# Fitting a nanobody to a glutaredoxin domain

A protein surface that mixes hydrocarbon with charged groups and exposed backbone poses two problems at once. A binder has to cover the nonpolar parts closely, and it has to compensate every polar group that it strips of water. The target here, a eukaryotic glutaredoxin domain-containing protein, presents such a surface, assembled from helices, strands and short loops. The binder is a 116-residue nanobody (VHH).

Target sequence: MAAKYQTQVKELVSANPVMVFSKSWCPYCRQAKQTLDNENVEHTDLELDQIDVGDAIQSAIYELTSQRTVPAIFIGGNFVGGNSDLQALKRNGQLKALLQQAFP

Starting nanobody: QLQLVESGGGLVQAGGSMRLSCAASGSSNFYRGGWHRQAPGKQRELVAAIGPYSINYDDSVKGRFTISRDNTKNTVYLQMNSLKVEDTAVYYCARIESFLDGDTYWGQGTQVTVSS

Predicted complex (target, then binder):
């Protein structure tokens, strides 16, 4: 059961250059999406609060990353972290390069 | 090819501190390092992970344990403070080449015993 949802997480991450696991009410999720929008890149968002298996997917993300919270952000198949980690990448100038590598 | 050697384990009194080291022979191009532990009769659990962009801790150790890396020595550390008896376990370091496709490499494990 847990392996099924870990596989689903990896499939979503593999298929989407920028993958955001999110909840529709979450202000940190909105900030992360705004930061990505400002970089003019497409991002795929899965709103875990709006799907039946959302809690199972969030548990699988925790098992894979040790992060319990949303947003959980993946770029180019790599786990970036949450909103604070994304903002840190923007501030230190690494975000554009990471996004460029994710979109060949 | 990648071989991991843990060191630093042993016996410590509750409230004490201990630093574990995980040195790697081989390439320093790993995606993510981590420490897992397995207590008697329990499943192995991820304790802390350090990647190129983020650091994560299990809730049971947050604020007490610190994971770090020194890429010049190809070594990942776990600083364990305010140790509790329930921290007693075999601690394994792990390295992951990539999130999607990489192999996980494991050390042999080092015993940490916290006595009251």
């Amino acid at each position: 059961m847990a392996a099924k949802y870990q596989t689903q997480v990896k499939e979503l991450v593999s298929a989407n250059p920028v993958m955001v696991f999110s909840k529709s009410w979450c202000p940190y999720c909105r900030q992360a999406k705004q930061t990505l929008d400002n970089e003019n890149v497409e991002h795929t968002d899965l709103e875990l609060d709006q799907i039946d298996v959302g809690d199972a997917i969030q548990s699988a993300i925790y098992e894979l990353t040790s992060q319990r919270t949303v947003p959980a952000i993946f770029i180019g198949g790599n786990f970036v972290g949450g909103n604070s980690d994304l903002q840190a990448l923007k501030r230190n100038g690494q975000l554009k390069a990471l996004l460029q590598q994710a979109f060949p | 090819q990648l071989q991991l050697v843990e060191s630093g384990g042993g016996l410590v009194q509750a409230g004490g501190s201990m630093r574990l080291s995980c040195a790697a022979s081989g390439s320093s191009n790993f995606y993510r390092g981590g420490w897992h532990r397995q207590a008697p009769g329990k499943q192995r659990e991820l304790v802390a992970a350090i990647g190129p962009y983020s650091i994560n801790y299990d809730d049971s150790v947050k604020g007490r344990f610190t994971i770090s890396r020194d890429n010049t020595k190809n070594t990942v550390y776990l600083q364990m403070n305010s140790l509790k008896v329930e921290d007693t376990a075999v601690y394994y370091c792990a390295r992951i080449e990539s999130f999607l496709d990489g192999d996980t490499y494991w050390g042999q494990g080092t015993q940490v015993t916290v006595s009251s």

All structures and outcomes described here are computed rather than measured, and real binding may differ. Residues are numbered sequentially along each chain, without an antibody numbering scheme.

The starting design engages the target with its three binding loops, CDR1 to CDR3, and with its framework, where Leu46 rests on target Ser66 and Asp59 forms a salt bridge with target Arg68. Mutations are always in the binder. Each variant is made from, and compared with, the best design so far, called the parent.

## 1. N56D and L100V

Asn56 in CDR2 lies against target Thr65 and Ser66, while Leu100 in CDR3 covers the target's helical Lys10, Val13 and Ser14. Swap in N56D and L100V and the nanobody ends up a weaker predicted binder. No reliable complex emerges. A charge at position 56 may be costly to desolvate, or the shorter valine may reach the helix less well.

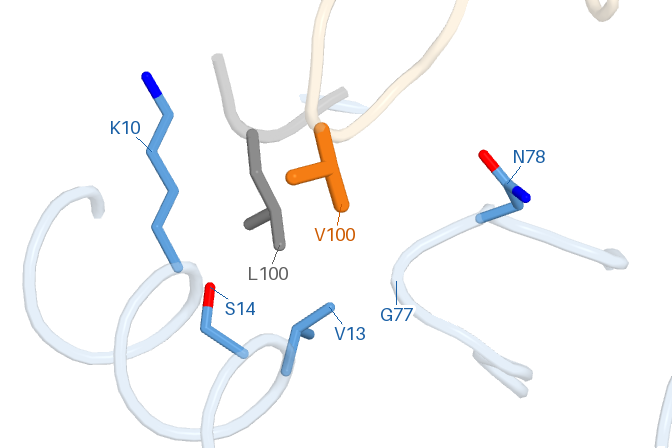
L100V beside target Lys10, Val13 and Ser14, with the old side chain gray, the new one orange and target residues blue. Dashes in these pictures mark polar contacts in a single prediction; the text follows the consensus of the predictions, so the two can differ.

## 2. Y53F and F99Y

Tyr53 in CDR2 contacts target Asn78, Val80, Leu89 and Leu98, and Phe99 in CDR3 sits among target Lys10, Val13, Leu64 and Phe74. Relative to the parent, Y53F with F99Y makes the predicted interaction weaker. The binder's placement becomes uncertain. One ring loses a hydroxyl and the other gains one, so at least one site seems sensitive to a single polar group.

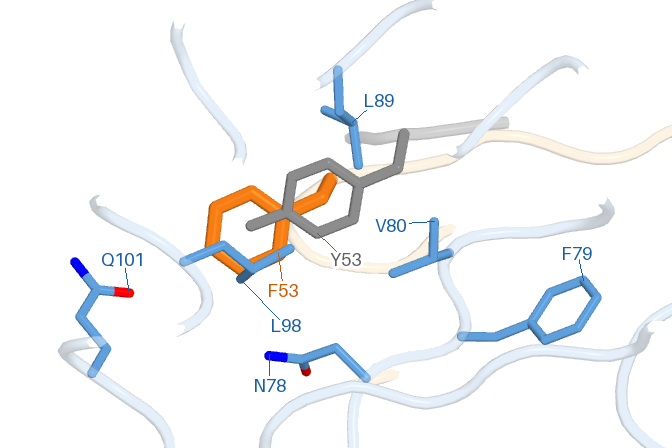
Y53F among target Asn78, Val80, Leu89 and Leu98.

## 3. Y53V and L100S

Y53V shortens the side chain lying on target Val80, Leu89 and Leu98, and L100S shortens the one over target Val13. Predicted binding after these mutations is weaker. The model settles on no clear arrangement, plausibly because nonpolar surface is withdrawn from two patches together.

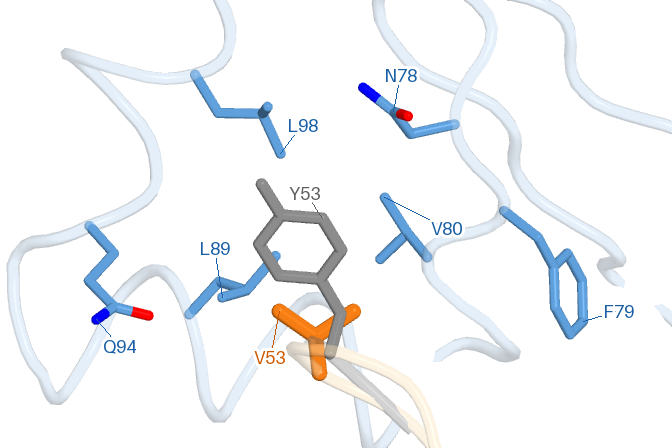
Y53V laid onto the parent's pose, near target Val80, Leu89 and Leu98.

## 4. Y31M and D58N

Tyr31 in CDR1 grazes target Asn78 and Phe79, and Asp58 in CDR2 hydrogen-bonds to target Tyr62. In the prediction, the Y31M and D58N mutant looks like a step backward. Its contacts cannot be assigned with confidence. An aromatic ring and a negative charge disappear together, and either loss could contribute.

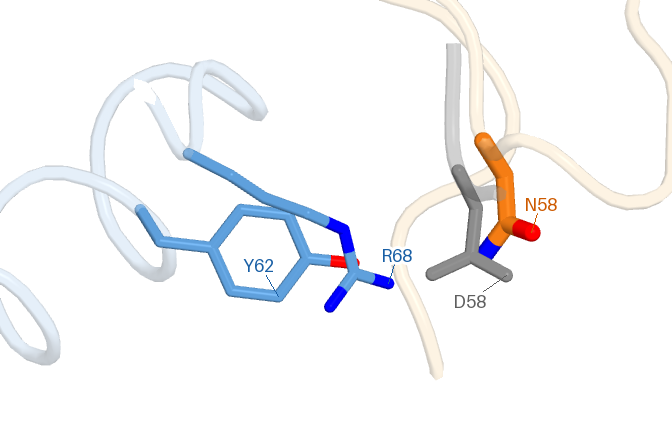
D58N with target Tyr62 and Arg68.

## 5. Y53W and N56S

Y53W enlarges the ring against target Val80, Leu89 and Leu98, while N56S trims the residue beside target Thr65 and Ser66. For the modelled complex, this is an affinity-reducing change, and the starting design remains the parent. There is no dependable structure to inspect. The indole may be too broad for the patch, or serine too short to replace the amide.

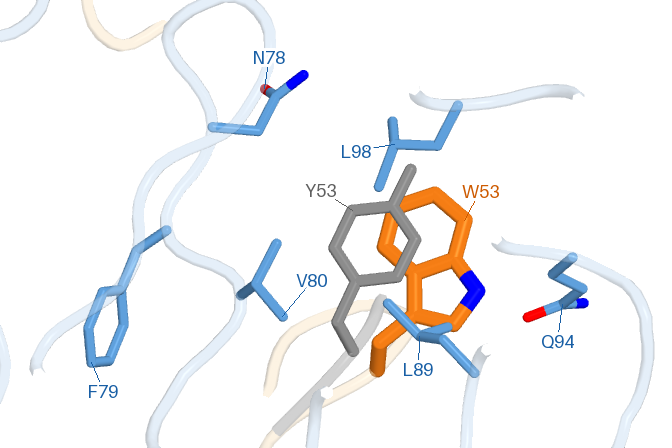
Y53W superimposed on the parent's pose, with target Asn78, Val80, Leu89 and Leu98.

## 6. N29D and L100F

N29D alters a CDR1 residue with no lasting target contact, and L100F replaces the leucine on target Lys10, Val13 and Ser14. Predicted target engagement is greatly improved, and both mutations are carried forward.

Phe100 keeps the leucine's partners and also reaches target Gly77. Elsewhere, binder Tyr31 gains a hydrogen bond to the backbone of target Leu64, and binder Leu46 meets target Tyr62, which loses its bond to binder Asp58. The longer reach at position 100 may help seat the whole nanobody, although Asp29 could contribute indirectly.

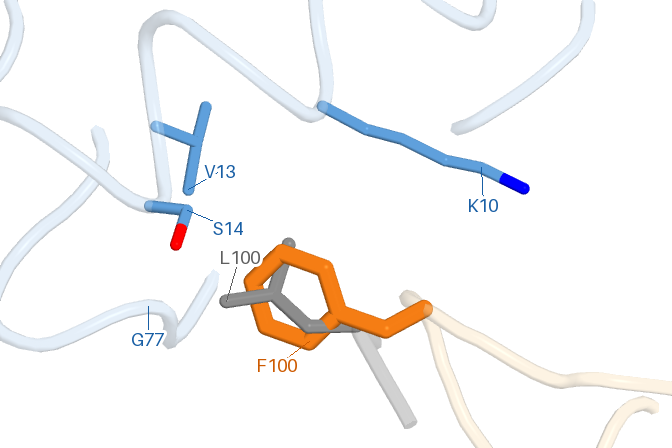
L100F with target Lys10, Val13, Ser14 and Gly77.

## 7. Y31E and N56L

Tyr31 now bonds to the backbone of target Leu64 and leans on target Phe79, while Asn56 lies along the target loop at Ser66 and Gln67. Swap in Y31E and N56L and the nanobody is predicted to end up a far weaker binder. No convincing pose remains. Glutamate cannot donate a hydrogen bond as tyrosine does, and leucine may be a poor match for a polar loop.

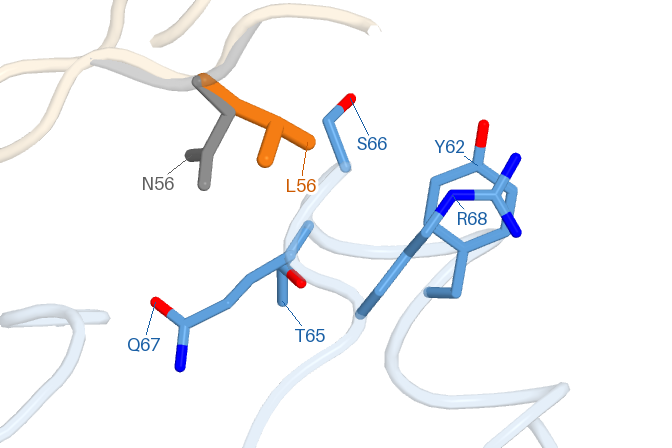
N56L laid onto the parent's pose, beside target Thr65, Ser66 and Gln67.

## 8. D58Y and F99K

Asp58 only brushes target Arg68, whereas Phe99 nestles among target Lys10, Val13, Leu64 and Phe74. Relative to the parent, D58Y with F99K makes the computed interaction much weaker. The complex is poorly defined. Lysine would bring a positive charge into a largely nonpolar site beside target Lys10, a likely penalty, though the added bulk at position 58 may also matter.

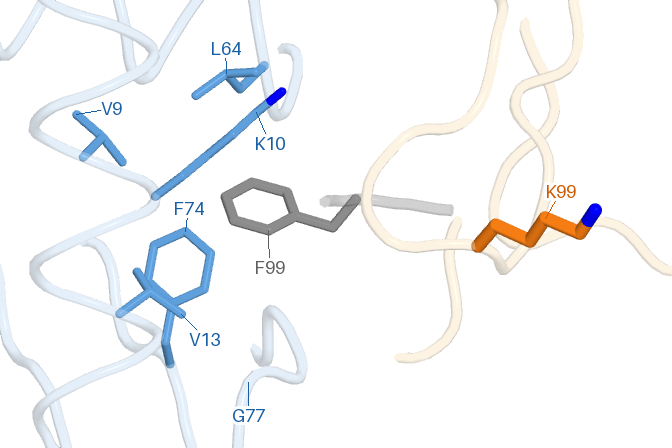
F99K overlaid on the parent's pose, among target Lys10, Val13, Leu64 and Phe74.

## 9. D58Q and F99D

D58Q removes the charge near target Arg68, and F99D puts an acid in place of the ring between target Lys10, Val13, Leu64 and Phe74. Binding is expected to be far weaker, and the binder cannot be placed reliably. Any attraction to target Lys10 appears insufficient. Since variants with either charge at position 99 fare badly, nonpolar contact is probably what this site rewards.

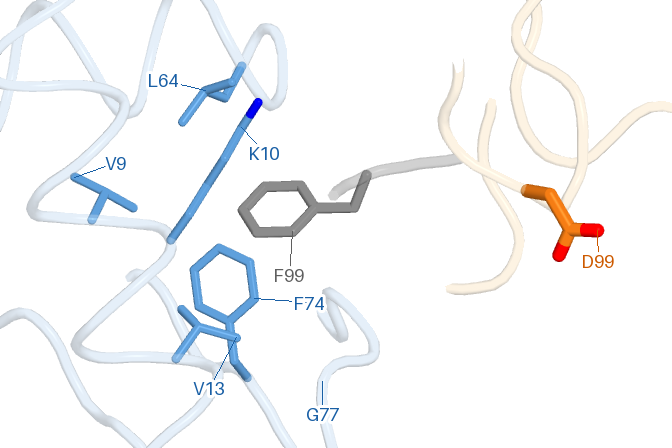
F99D laid onto the parent's pose, with target Lys10, Val13, Leu64 and Phe74.

## 10. Y31A and S54Y

Y31A removes the side chain that engages target Leu64 and Phe79. S54Y enlarges a CDR2 serine that skims target Phe79, Val80, Gly81 and Asp85. As modelled, the mutant looks like a large step backward.

Ala31 makes no steady contact, while Tyr54 meets target Phe79 and bonds to the backbone of target Thr65. Binder Arg32 loses its packing against that threonine, and binder Tyr53 parts from target Leu89. The new tyrosine seems to take on part of the old one's role at its neighbours' expense.

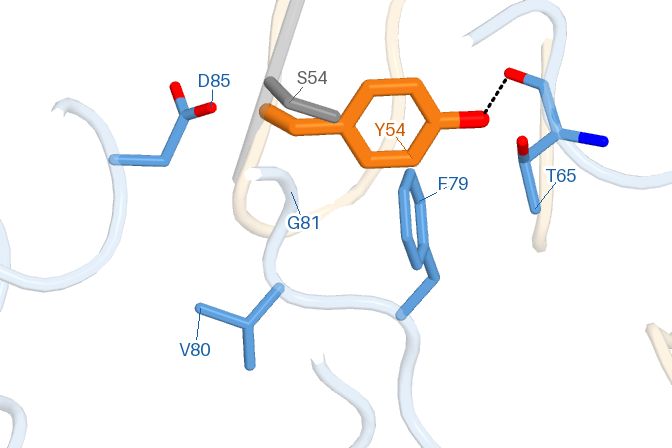
S54Y with target Thr65, Phe79 and Asp85.

## 11. P52K and D103E

Neither Pro52 in CDR2 nor Asp103 in CDR3 touches the target consistently. For the complex, P52K with D103E is predicted to be an affinity-enhancing change, and this variant becomes the parent. The new residues make no steady contact either, so contacts do not explain the gain. Replacing proline might let the backbone beside binder Tyr53 relax, but that is conjecture.

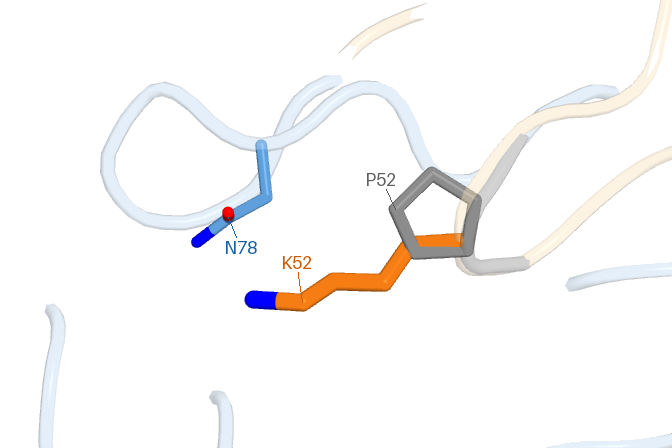
P52K and target Asn78.

## 12. R32M and T104V

Arg32 in CDR1 rests on target Thr65 and hydrogen-bonds to target Ser66, while Thr104 in CDR3 has no regular partner. With R32M and T104V, predicted engagement is sharply reduced. Neither new residue holds a contact, and the nanobody shifts on the target. Methionine lacks arginine's hydrogen-bond donors, which may be needed to fix the binder's orientation.

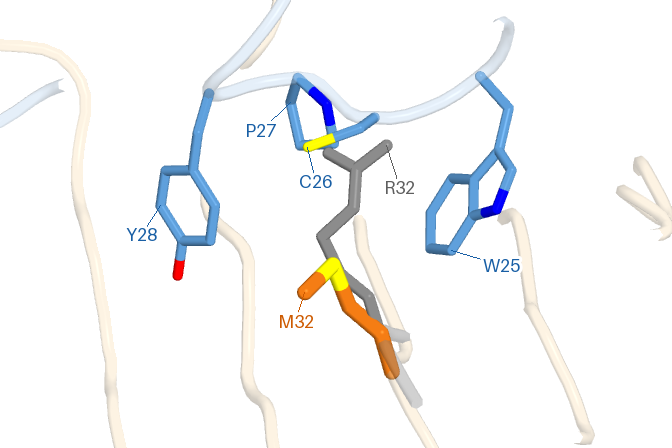
R32M with the parent laid onto the variant's pose, showing target Trp25, Cys26, Pro27 and Tyr28.

## 13. K52I and S54R

Lys52 has no stable target contact, and Ser54 lightly touches the target from Phe79 to Gly81 and at Asp85. Swap in K52I and S54R and the modelled binder ends up much weaker. Arginine could in principle pair with target Asp85, but no trustworthy pose supports this. It may be too large for the space, or the branched isoleucine may disturb the loop.

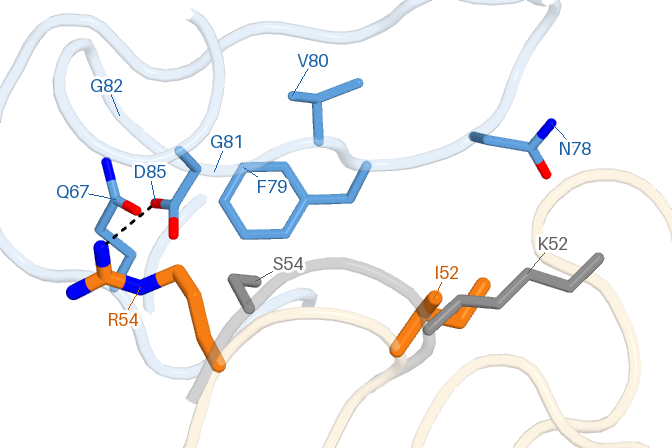
S54R and K52I near target Asn78, Phe79, Val80, Gly81 and Asp85.

## 14. Y31M and S54D

Tyr31 lies against target Leu64 and bonds to its backbone, and Ser54 sits at the edge of target Phe79 and Asp85. Relative to the parent, Y31M with S54D makes the predicted interaction far weaker. Met31 only grazes target Leu64, and Asp54 presses on target Phe79. The missing hydrogen bond is one likely cost, and repulsion between binder Asp54 and target Asp85 may be another.

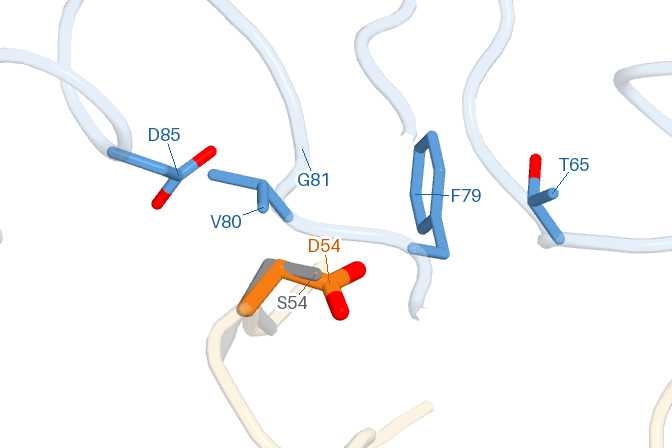
S54D beside target Phe79, Val80, Gly81 and Asp85.

## 15. I96Q and S98N

Ile96 and Ser98 both belong to CDR3, and neither keeps contact with the target. Computed binding after I96Q and S98N is stronger, so both pass into the parent.

Gln96 just reaches target Leu64, and Asn98 has no steady partner. The clearer changes are in CDR1, where Tyr31 regains contact with target Phe79 and Arg32 both packs against target Leu64 and bonds to its backbone. The benefit may therefore be indirect, with one loop helping to position another.

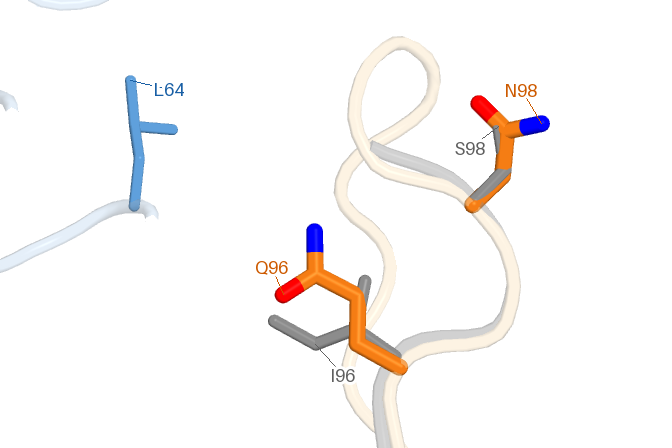
I96Q and S98N with target Leu64.

## 16. N56S and Q96Y

N56S shortens the residue along target Ser66 and Gln67, and Q96Y puts a ring where glutamine brushes target Leu64. In the model, this mutant looks like a major setback, with no well-defined binding mode. Tyrosine may crowd the region around target Leu64. Alternatively, the target loop may need asparagine's size and polarity, since every variant replacing Asn56 has lost ground.

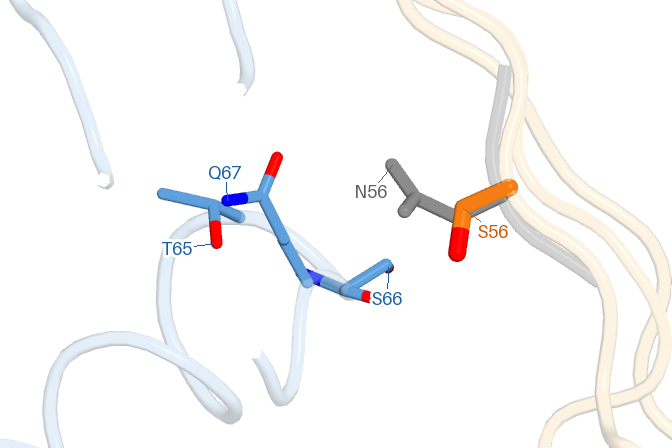
N56S superimposed on the parent's pose, beside target Thr65, Ser66 and Gln67.

## 17. K52H and F100Q

Lys52 now grazes target Asn78. Phe100 covers target Lys10, Val13, Ser14 and Gly77, and its backbone hydrogen-bonds to that lysine. For the modelled complex, K52H with F100Q is roughly affinity-neutral, and the parent is retained.

His52 has no lasting contact. Gln100 gives up the ring's wider coverage, but keeps both interactions with target Lys10 and adds a hydrogen bond to its backbone. A polar bond may thus offset lost packing, which suggests that position 100 need not be aromatic.

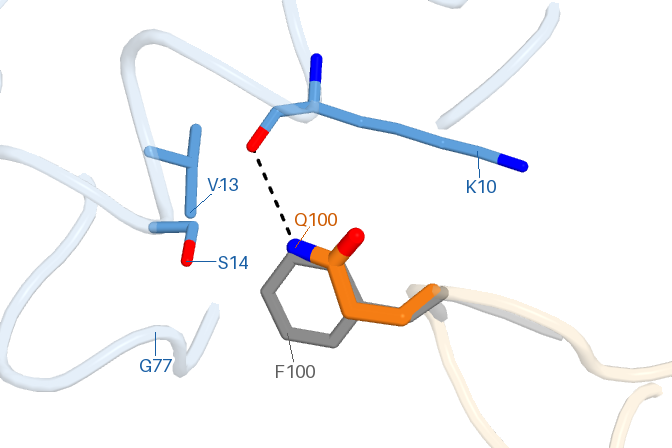
F100Q with target Lys10, Val13, Ser14 and Gly77.

## 18. R32L and S54F

Arg32 now bonds to target Ser66 and the backbone of target Glu63 and Leu64, while lying across Leu64 and Thr65. Binder Ser54 rests on target Asp85. The predicted effect of R32L and S54F is greatly reduced engagement.

Leu32 only skims the target from Leu64 to Ser66, Phe54 meets target Phe79, and binder Tyr31 loses its bond to the target backbone. Carbonyls at the end of a helix often lack partners, which probably explains why arginine suits this spot better than a hydrocarbon does. The ring at position 54 may add to the loss.

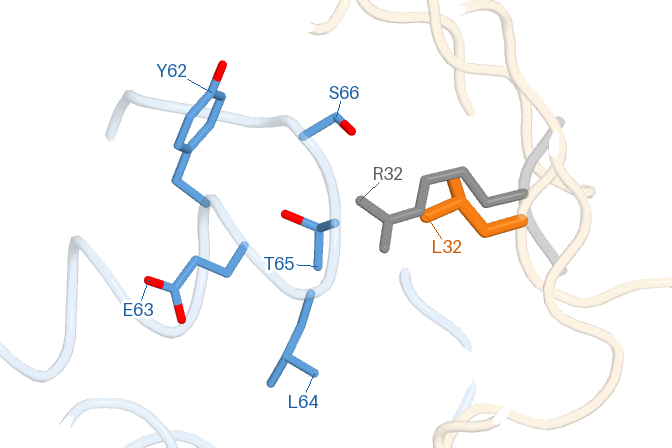
R32L beside target Glu63, Leu64, Thr65 and Ser66.

## 19. R32W and Y53V

Arg32 grips the target from Glu63 to Ser66, and Tyr53 covers target Asn78, Val80, Leu89 and Leu98. Swap in R32W and Y53V and the nanobody is expected to bind far more weakly. Its position is unresolved. Tryptophan probably cannot reproduce arginine's fan of hydrogen bonds, and valine is likely too small to span the tyrosine's patch.

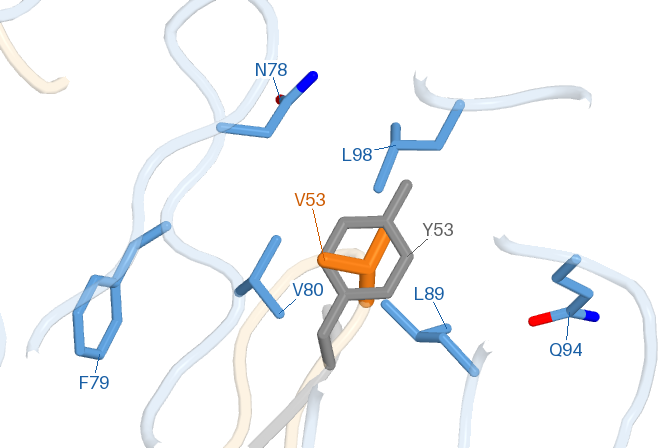
Y53V with target Asn78, Val80, Leu89 and Leu98.

## The resulting design

The best design is variant 15, which carries N29D, P52K, I96Q, S98N, L100F and D103E. It is predicted to bind far better than the starting nanobody, and its interface is modelled with confidence.

Final sequence: QLQLVESGGGLVQAGGSMRLSCAASGSSDFYRGGWHRQAPGKQRELVAAIGKYSINYDDSVKGRFTISRDNTKNTVYLQMNSLKVEDTAVYYCARQENFFDGETYWGQGTQVTVSS

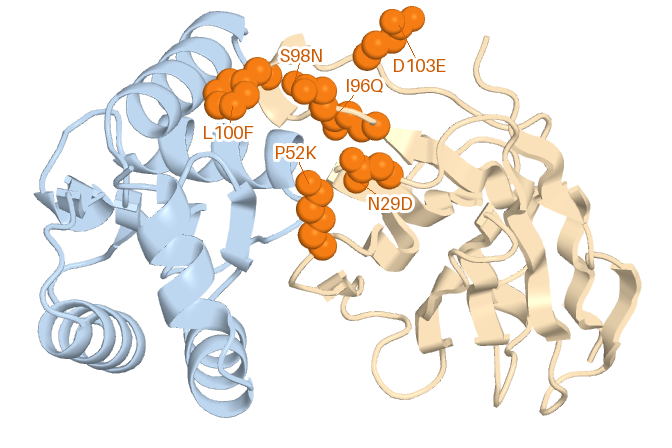
The final complex, with the target pale blue, the binder pale orange and the side chains that differ from the start as orange spheres.

## What this target asks of a binder

The predictions favor two aromatic contacts combined with hydrogen bonds to the end of a helix. Because mutations come in pairs, each positional preference is an inference. Phenylalanine at binder position 99 suits the site formed by target Lys10, Val13, Leu64 and Phe74, and tyrosine at 53 suits the patch around target Val80, Leu89 and Leu98. Binder Tyr31 and Arg32 supply the hydrogen bonds to the target stretch from Glu63 to Ser66.

Around this core, the models favor a small serine at 54 and asparagine at 56, with framework Leu46 resting on target Tyr62 and Ser66. Position 100 appears to want a side chain long enough to engage the helix at target Lys10, whether through phenylalanine's packing or glutamine's hydrogen bonding.

The predictions argue against charge or added polarity at 99, altering the ring at 53, enlarging 54, and replacing the donors at 31 and 32. They leave more room at positions with little direct contact, such as 52, 96, 98 and 103, where some substitutions accompany better computed binding while the core stays intact.